Mutating a nanobody against a Bradyrhizobium glutaredoxin family protein

Target, a glutaredoxin family protein from Bradyrhizobium: MYASTSSMFRTRPHVGDIVVYGSRWCGITMMVRRHLDRAGVPYHFVDWEAYPEARSQLEWLAGGRIASPTVTIGGQVLVQPSLRELDWALTRAGYR

Starting nanobody, numbered sequentially along its chain: EVQLVESGGGTVQPGGSLRLSCEVSGTGIFILSMGWDRQAPGKQRELVATITDYGKTEYADSVKGRFAISRDKDKNTVYLEMNNLKPEDTAVYYCDVHYIDFRRLRVYRSWGQGTQVTVSS

The two are predicted to dock like this:
């Protein structure tokens, strides 16, 4: 038994979904964003000072403290990753 | 997952105007951008216009100056004002949304069933 192919094609995960959450003015967040930019890795930025609901939801799902930046890669949550941790996570997810 | 309700298509003569709208609803989502693609018979789907959550707009070259995209943040509704319509604008127009689903912490793209715009000479 198979679902309709038309409904499957109308909603799908975006390939290469990386989201950087945090404060636009945080130096560590700027450094992570610059690193992704230089590596040619596409990502979305969510300024959680402009969108506090995003911060609240992420804190709830992470079960505790989060800090700027928090990076998600296909559903994995990295709180304030080092650039080495970020690169390793990108490799495991198939971005490098 | 989101629901998309498109409206405003129809048949007009060249030089006419139409306004498309798309209301986006869903729980636990954050909308990154909204916009419109179109697909004419025998052609590939092409981007028409997008608007981001912070208000930046982008347009296909073929529609610049004639089409205007806007949004109502309170209703999560995107509009496409289409002016000075030409026969080459005839296509199915699809509402096209990129959003974060917080339950999955992933980015999704969704689009509607489409609405037909026909510009007959």
């Amino acid at each position: 038994m198979y679902a309709s192919t038309s409904s499957m094609f109308r909603t799908r995960p975006h390939v290469g979904d990386i989201v950087v959450y945090g404060s636009r003015w945080c130096g560590i967040t700027m450094m992570v964003r610059r690193h992704l930019d230089r590596a040619g890795v596409p990502y979305h930025f969510v300024d959680w000072e402009a969108y506090p609901e995003a911060r609240s939801q992420l804190e709830w799902l992470a079960g505790g403290r989060i800090a700027s930046p928090t990076v998600t890669i296909g559903g994995q949550v990295l709180v304030q990753p080092s650039l080495r941790e970020l690169d390793w996570a990108l490799t495991r997810a198939g971005y490098r | 997952e989101v629901q998309l309700v498109e409206s405003g298509g129809g048949t007009v003569q060249p030089g006419g105007s139409l306004r498309l709208s798309c209301e986006v609803s869903g729980t636990g989502i954050f909308i990154l951008s909204m916009g419109w693609d179109r697909q004419a018979p025998g052609k590939q789907r092409e981007l028409v216009a997008t608007i981001t959550d912070y208000g930046k707009t982008e347009y296909a070259d073929s529609v610049k100056g004639r089409f205007a995209i806007s949004r109502d943040k309170d209703k999560n509704t995107v509009y496409l004002e289409m002016n000075n319509l030409k026969p080459e604008d005839t296509a199915v127009y699809y509402c096209d949304v990129h959003y974060i689903d917080f339950r999955r912490l992933r980015v999704y793209r969704s689009w509607g069933q489409g609405t037909q715009v026909t510009v007959s000479s």

All structures and binding effects described here are computed predictions, not measurements.

Problem 1. The nanobody's F30, in CDR1, lies against target V46 and Y51, and its R106, in CDR3, touches target G74. How do F30Y and R106Y compare with the start? Solution. The candidate is a poorer predicted binder, so the start remains the baseline. No reliable pose emerges to show which tyrosine is responsible.

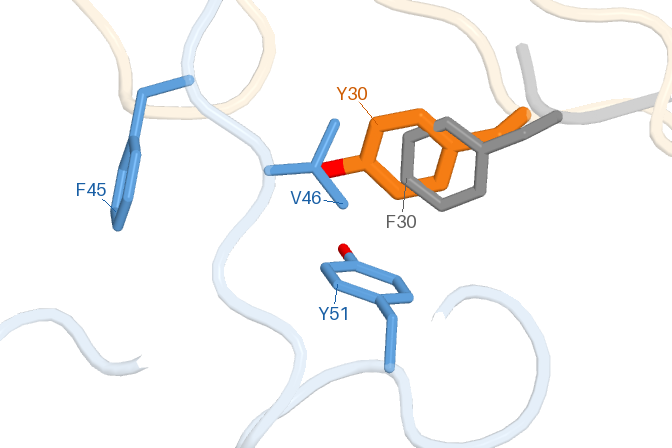
F30Y near target F45, V46 and Y51, with the old side chain gray, the new one orange and target residues blue. Dashes in these pictures mark polar contacts in a single prediction; only those that persist from model to model count as bonds in the text.

Problem 2. D53 in CDR2 makes a backbone hydrogen bond to target Y51, and H98 in CDR3 rests on target H14. What follows from D53L and H98N? Solution. Predicted affinity rises sharply, and this becomes the baseline. L53 packs against Y51, N98 only grazes H14, and the binder's Y54 gains Y51 packing and hydrogen bonds to the target backbone at F45 and D47. Leucine probably suits the aromatic surface better than a charged aspartate, though neither mutation is tested alone.

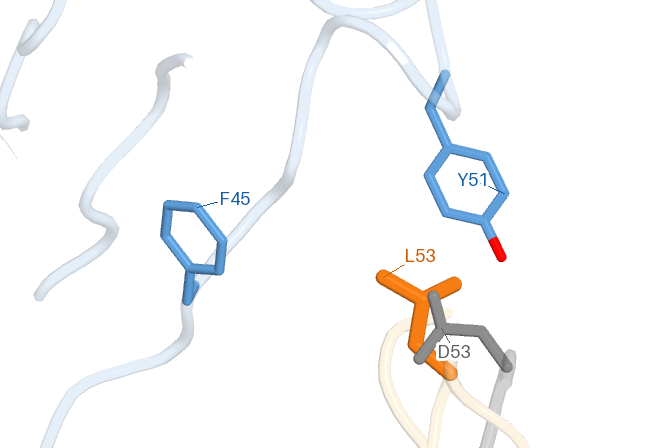
D53L beside target F45 and Y51.

Problem 3. In CDR3, R104 brushes target G75, while L105 covers target L58 and L61 and shares a backbone hydrogen bond with G75. Do R104W and L105K help? Solution. They are expected to hurt, and the baseline stands. In a shifted pose, W104 finds no stable partner, K105 bonds to the backbone of target V77, and binder residues 106 and 107 leave target D17. Lysine likely suits the hydrophobic leucine pair poorly.

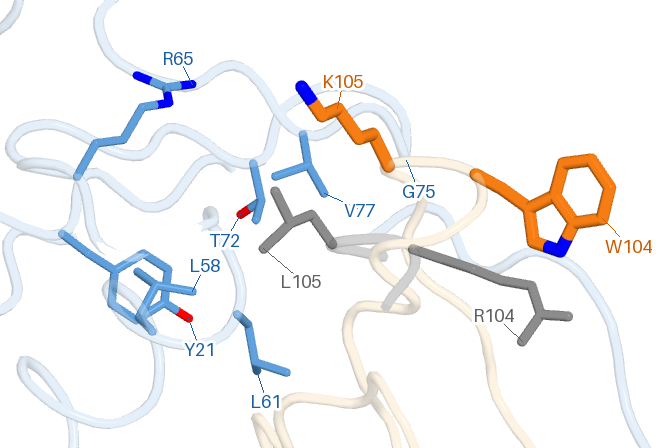
L105K and R104W, with target L58, L61, G75 and V77.

Problem 4. The binder's Y54, in CDR2, bonds to the target backbone at F45 and D47 and packs against Y51. Its I100, in CDR3, contacts target V19 and Y21. What do Y54L and I100T do? Solution. Computed binding goes down, so neither is kept. The binder moves, with L54 against F45 and T100 scarcely reaching Y21. Leucine's inability to make side-chain hydrogen bonds may contribute.

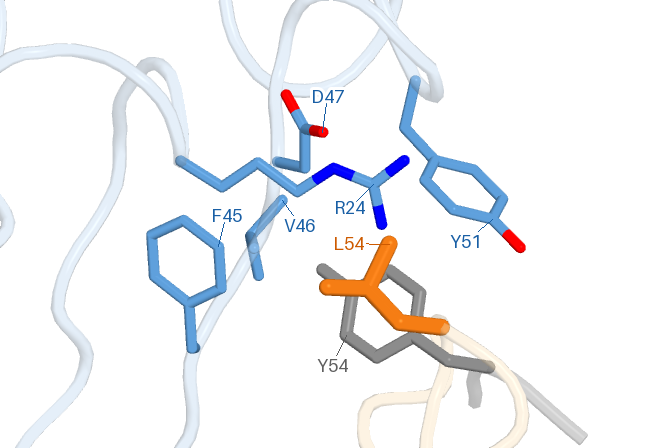
Y54L near target F45, D47 and Y51.

Problem 5. The binder's F30 sits on target V46 and Y51, and F102, in CDR3, on target A54 and Q57. How do F30Y and F102Y fare? Solution. This is a much poorer predicted binder and is dropped. The added hydroxyls may be awkward at these packing sites, but the pose is too uncertain to tell.

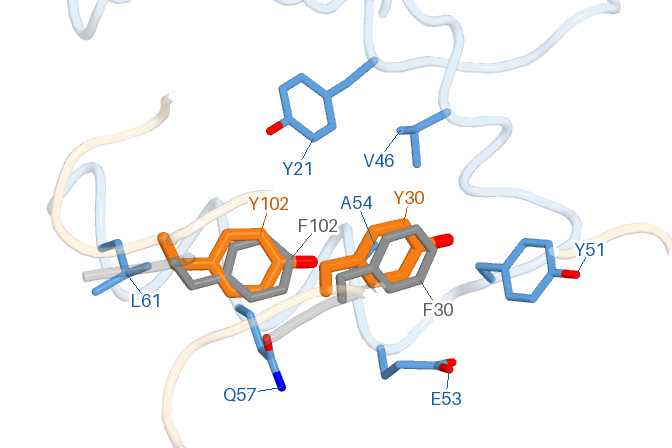
F30Y and F102Y, with target V46, Y51, A54 and Q57.

Problem 6. R109 in CDR3 shares a backbone hydrogen bond with target R12 and touches H14. What happens when R109E accompanies F30W, which enlarges the ring on target V46 and Y51? Solution. Predicted affinity falls steeply, and the baseline stays. Glutamate near an arginine looks attractive, but no dependable pose supports that pairing or explains the loss.

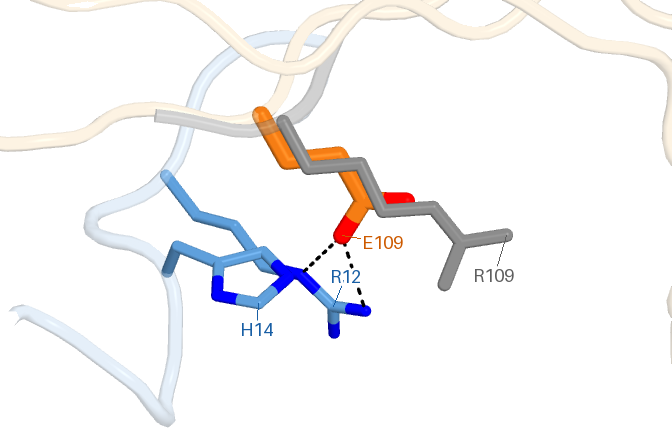
R109E near target R12 and H14.

Problem 7. F30S removes the ring from target V46 and Y51, N98Y enlarges a residue that grazes target H14, and R109K keeps the charge beside target R12. What is their joint effect? Solution. Computed binding goes far down, and all are discarded. The pose is unresolved, although serine's small size makes lost packing a plausible cause.

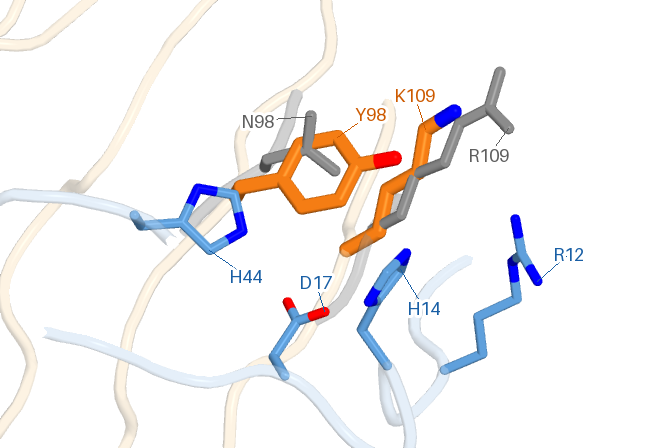
R109K and N98Y, with target R12, H14, D17 and H44.

Problem 8. In CDR1, F30 contacts target V46 and Y51, and L32 contacts target H44. S110 in CDR3 hydrogen-bonds to target T11. How do F30E, L32N and S110H perform? Solution. The candidate is far inferior by the computed score and is rejected. With no trustworthy pose, one can only suspect that making both CDR1 side chains polar is costly.

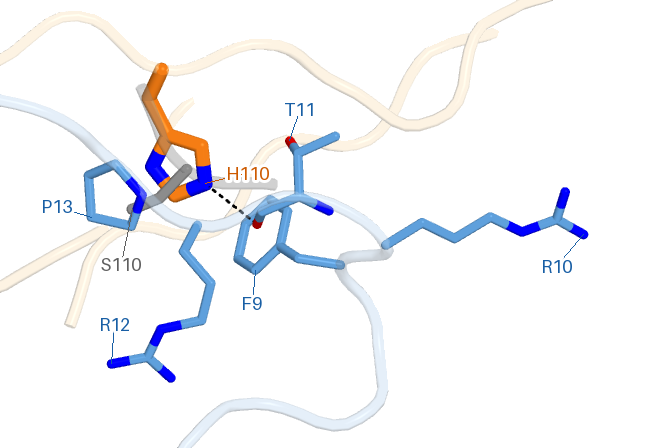
S110H near target R10, T11 and R12.

Problem 9. The binder's R104 just reaches target G75, and its S110 bonds to target T11. What comes of R104T and S110Q? Solution. The result is a better predicted binder and the new baseline. T104 still only brushes G75, and Q110 has no lasting contact. The pose changes, however, bringing F30 onto target E53, F102 onto target L61 and L105 onto target T72. The benefit may therefore be indirect.

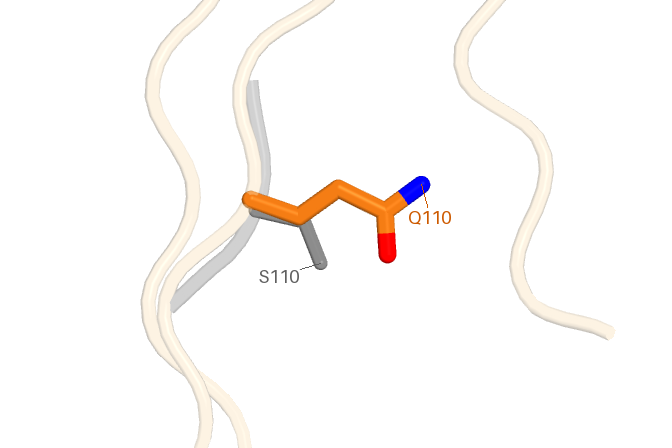
S110Q, with the old binder overlaid on the new pose and no target residue near enough to draw.

Problem 10. The binder's F30 now spans target V46, Y51, E53 and A54, L32 touches target H44, and N98 has no regular partner. How do F30M, L32H and N98F change things? Solution. They are expected to hurt greatly, leaving the baseline in place. In an altered pose, M30 retains only V46, H32 keeps H44, and F98 meets target V15. CDR3 also loses contacts with target L58 and D17. Methionine probably cannot replace the ring's broad surface.

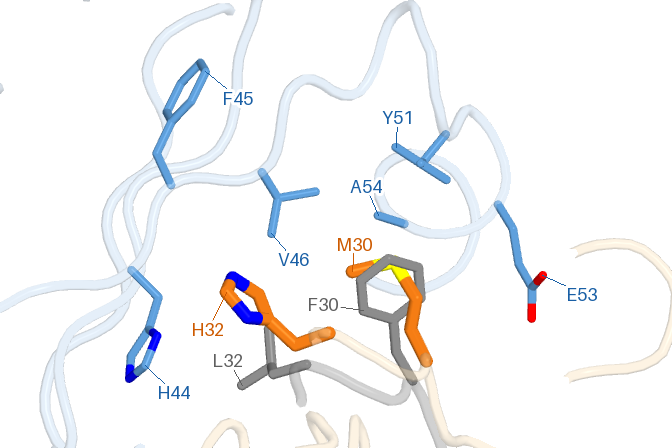
F30M and L32H, with target H44, V46, Y51, E53 and A54.

Problem 11. The binder's L105 contacts target L58, L61, T72 and G75, while R109 skims target F9, T11 and R12. What if L105M and R109N join F30V, which shrinks the residue spanning target V46, Y51, E53 and A54? Solution. Predicted affinity falls a long way, so none is retained. The binder repositions, and M105 reaches target Y21, A54, Q57, L58 and L61, while N109 stays peripheral. V30 keeps only Y51, and CDR2 loses contacts with target Y51 and D47. Those losses likely outweigh methionine's wider reach.

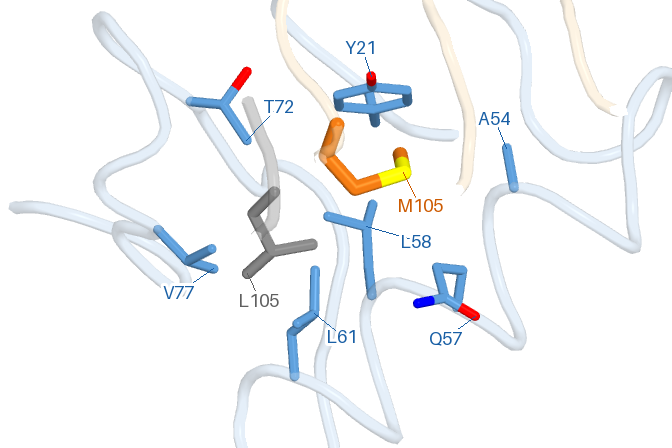
L105M among target Y21, A54, Q57, L58 and L61.

Problem 12. The binder's Y54 engages target F45, D47 and Y51, I100 contacts target V19 and Y21, and F102 covers target Y21, A54, Q57 and L61. What is the effect of Y54E, I100V and F102W? Solution. Computed binding goes up, and all three enter the baseline. The pose adjusts, with E54 packing against F45 and forming salt bridges to target R24 and R33. V100 makes only light contact, and W102 keeps phenylalanine's partners. Charge pairing and the larger ring are plausible contributors, but their shares are unknown.

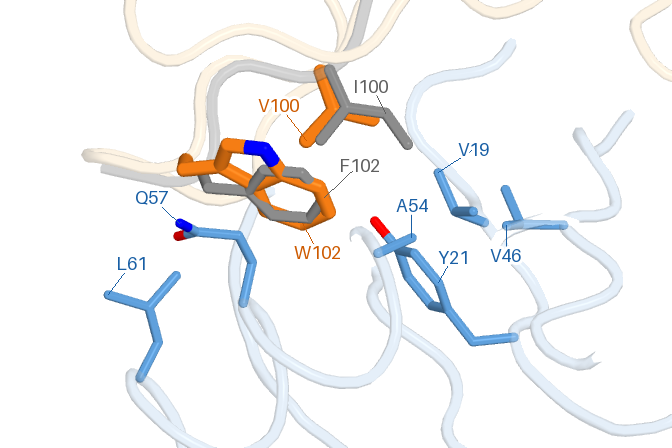
F102W and I100V, with target V19, Y21, A54, Q57 and L61.

Problem 13. The binder's F30 covers target V46, Y51, E53 and A54, and W102 covers target Y21, A54, Q57 and L61. How do F30M and W102Y compare? Solution. The pair is inferior by the computed score and is set aside. M30 holds only V46 and Y51, and Y102 only A54 and Q57. Thinner packing at both sites is the likely cost.

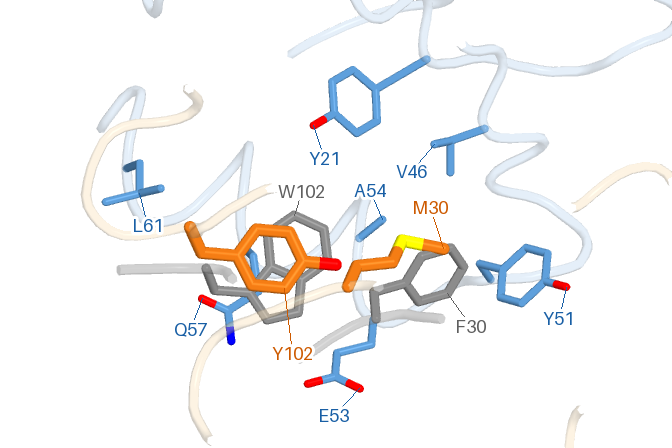
F30M and W102Y, with target Y21, V46, Y51, A54, Q57 and L61.

Problem 14. The binder's L53 rests on target V46 and Y51, while R106 forms a salt bridge with target D17 and touches G74. What do L53Q and R106S bring? Solution. They give a much poorer predicted binder, so the baseline holds. As the pose moves, Q53 packs against Y51 and makes a backbone hydrogen bond to it, but leaves V46. S106 hardly reaches the target. Losing both nonpolar contact and a charge pair probably explains the decline.

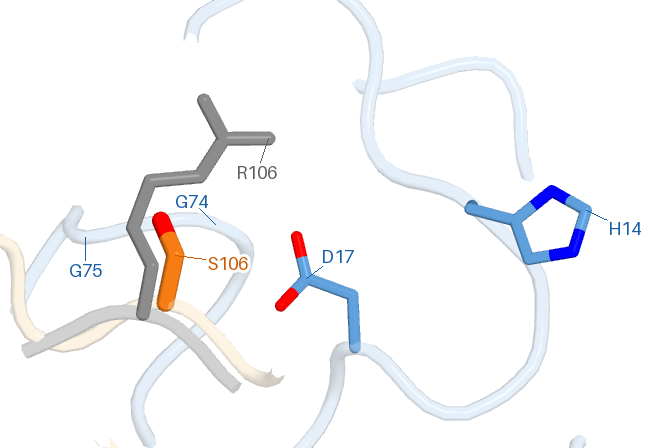
R106S near target D17, G74 and G75.

Problem 15. The binder's L53 contacts target V46 and Y51, W102 contacts target Y21, A54, Q57 and L61, and L105 contacts target L58, L61 and G75. How do L53V, W102M and L105T fare? Solution. Computed binding goes down markedly, and the candidate is dropped. V53 loses V46, and M102 keeps only Q57. T105 touches target T72 and bonds to the G75 backbone, but leaves both leucines. These smaller side chains seem to cover too little hydrophobic surface.

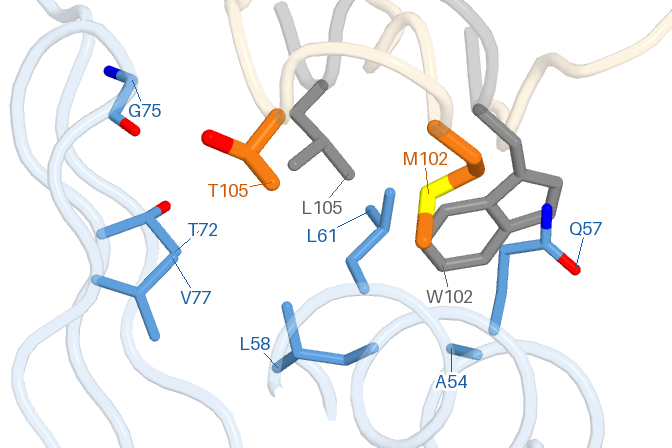
L105T and W102M, with target Q57, L58, L61, T72 and G75.

Problem 16. V107 in CDR3 contacts target D17 and H44 and makes a backbone hydrogen bond to D17. What happens with V107Q and W102F, which restores phenylalanine over target Y21, A54, Q57 and L61? Solution. Predicted affinity falls sharply, and both are rejected. In a displaced pose, Q107 bonds to the target backbone at H14 and D17 but leaves H44. F102 loses Y21 and L61, and F30 loses target E53 and A54. The new hydrogen bonds apparently do not repay the lost packing.

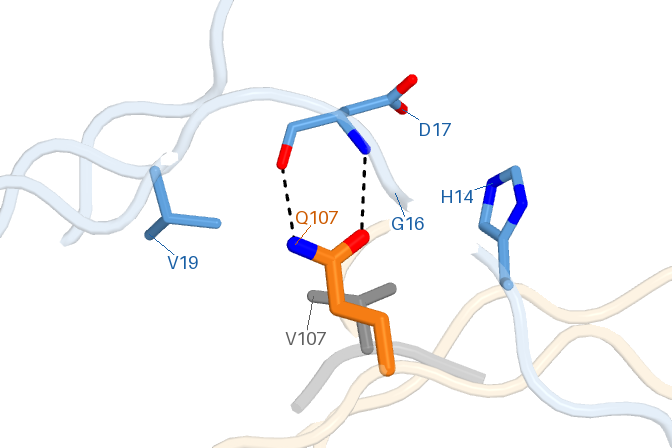
V107Q near target H14, G16 and D17, with the old binder overlaid on the new pose.

Problem 17. The binder's E54 pairs with target R24 and R33 and touches F45, while L105 lies on target L58, L61 and G75. Do E54F and L105R help? Solution. They are expected to hurt badly and are not adopted. F54 keeps F45 but cannot form salt bridges, and R105 bonds to the G75 backbone while leaving the leucines. Each probably mismatches its site, with a nonpolar ring replacing a charge partner and a charge replacing hydrophobic packing.

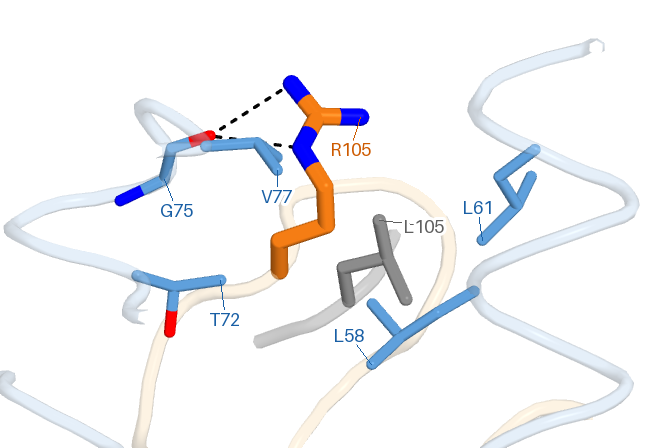
L105R near target L58, L61 and G75.

Problem 18. In CDR2, L53 contacts target V46 and Y51, and E54 engages target R24, R33 and F45. What results from L53F and E54F? Solution. The candidate is far inferior by the computed score, so the baseline is unchanged. The binder shifts, F53 keeps only Y51, and F54 moves to target V46, D47 and A50. F30 also slips off target E53 and A54. Added aromatic bulk seems a poor exchange for the salt bridges.

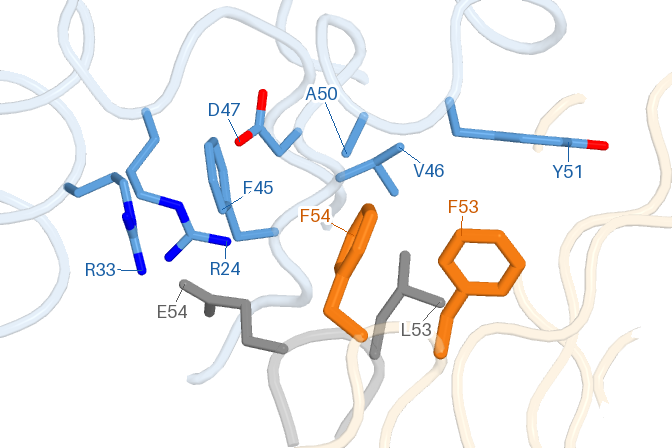
E54F and L53F, with target R24, R33, V46, D47 and Y51.

Problem 19. The binder's L32 and N98 both touch target H44. What do L32T and N98L do? Solution. Computed binding goes down, and neither is kept. In a changed pose, T32 adds a hydrogen bond to H44, and L98 touches both H44 and target H14. These contacts offer no clear reason for the decline.

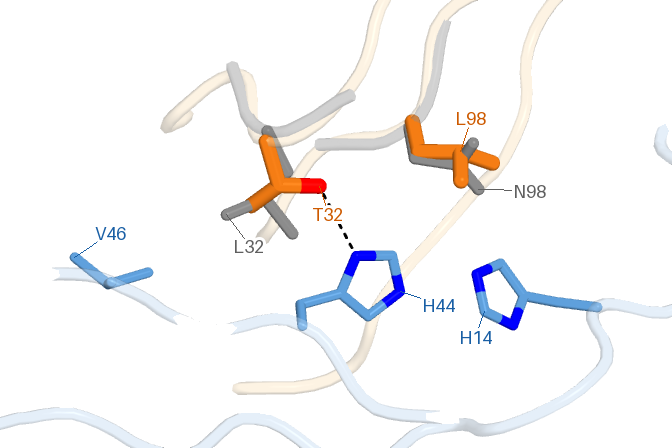
L32T and N98L near target H14, H44 and V46, with the old binder overlaid on the new pose.

The best design is candidate 12, which carries D53L, Y54E, H98N, I100V, F102W, R104T and S110Q. It is a far better predicted binder than the start, and its interface is modelled with confidence.

Final sequence: EVQLVESGGGTVQPGGSLRLSCEVSGTGIFILSMGWDRQAPGKQRELVATITLEGKTEYADSVKGRFAISRDKDKNTVYLEMNNLKPEDTAVYYCDVNYVDWRTLRVYRQWGQGTQVTVSS

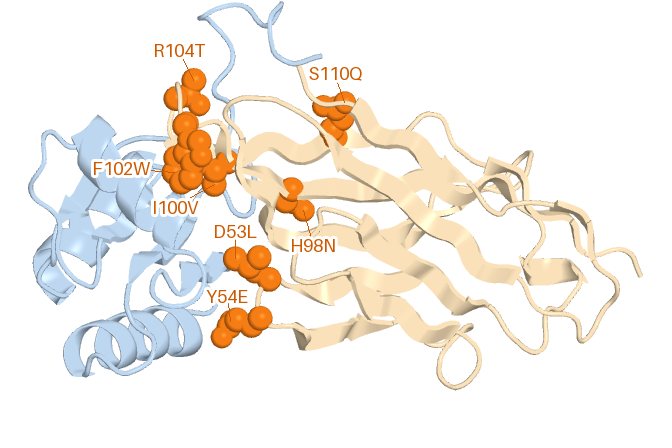
The final complex, with the target pale blue, the binder pale orange and side chains that differ from the start as orange spheres.

Against this target, the predictions favor broad hydrophobic packing flanked by complementary charges. The binder does best with phenylalanine at 30 and leucine at 53 over target V46 and Y51, tryptophan at 102 across target Y21, A54, Q57 and L61, and leucine at 105 on target L58 and L61. Glutamate at 54 suits target R24 and R33, and arginine at 106 suits target D17. The binder's L32, N98 and V107 meet target H44, with V107 also making a backbone hydrogen bond to D17.

The predictions argue against replacing F30, shrinking W102, putting a polar or charged side chain at 105, or giving up the salt bridges. Extra hydrogen bonds or contacts do not reliably compensate. Because mutations always come in groups, these preferences for individual positions remain inferences.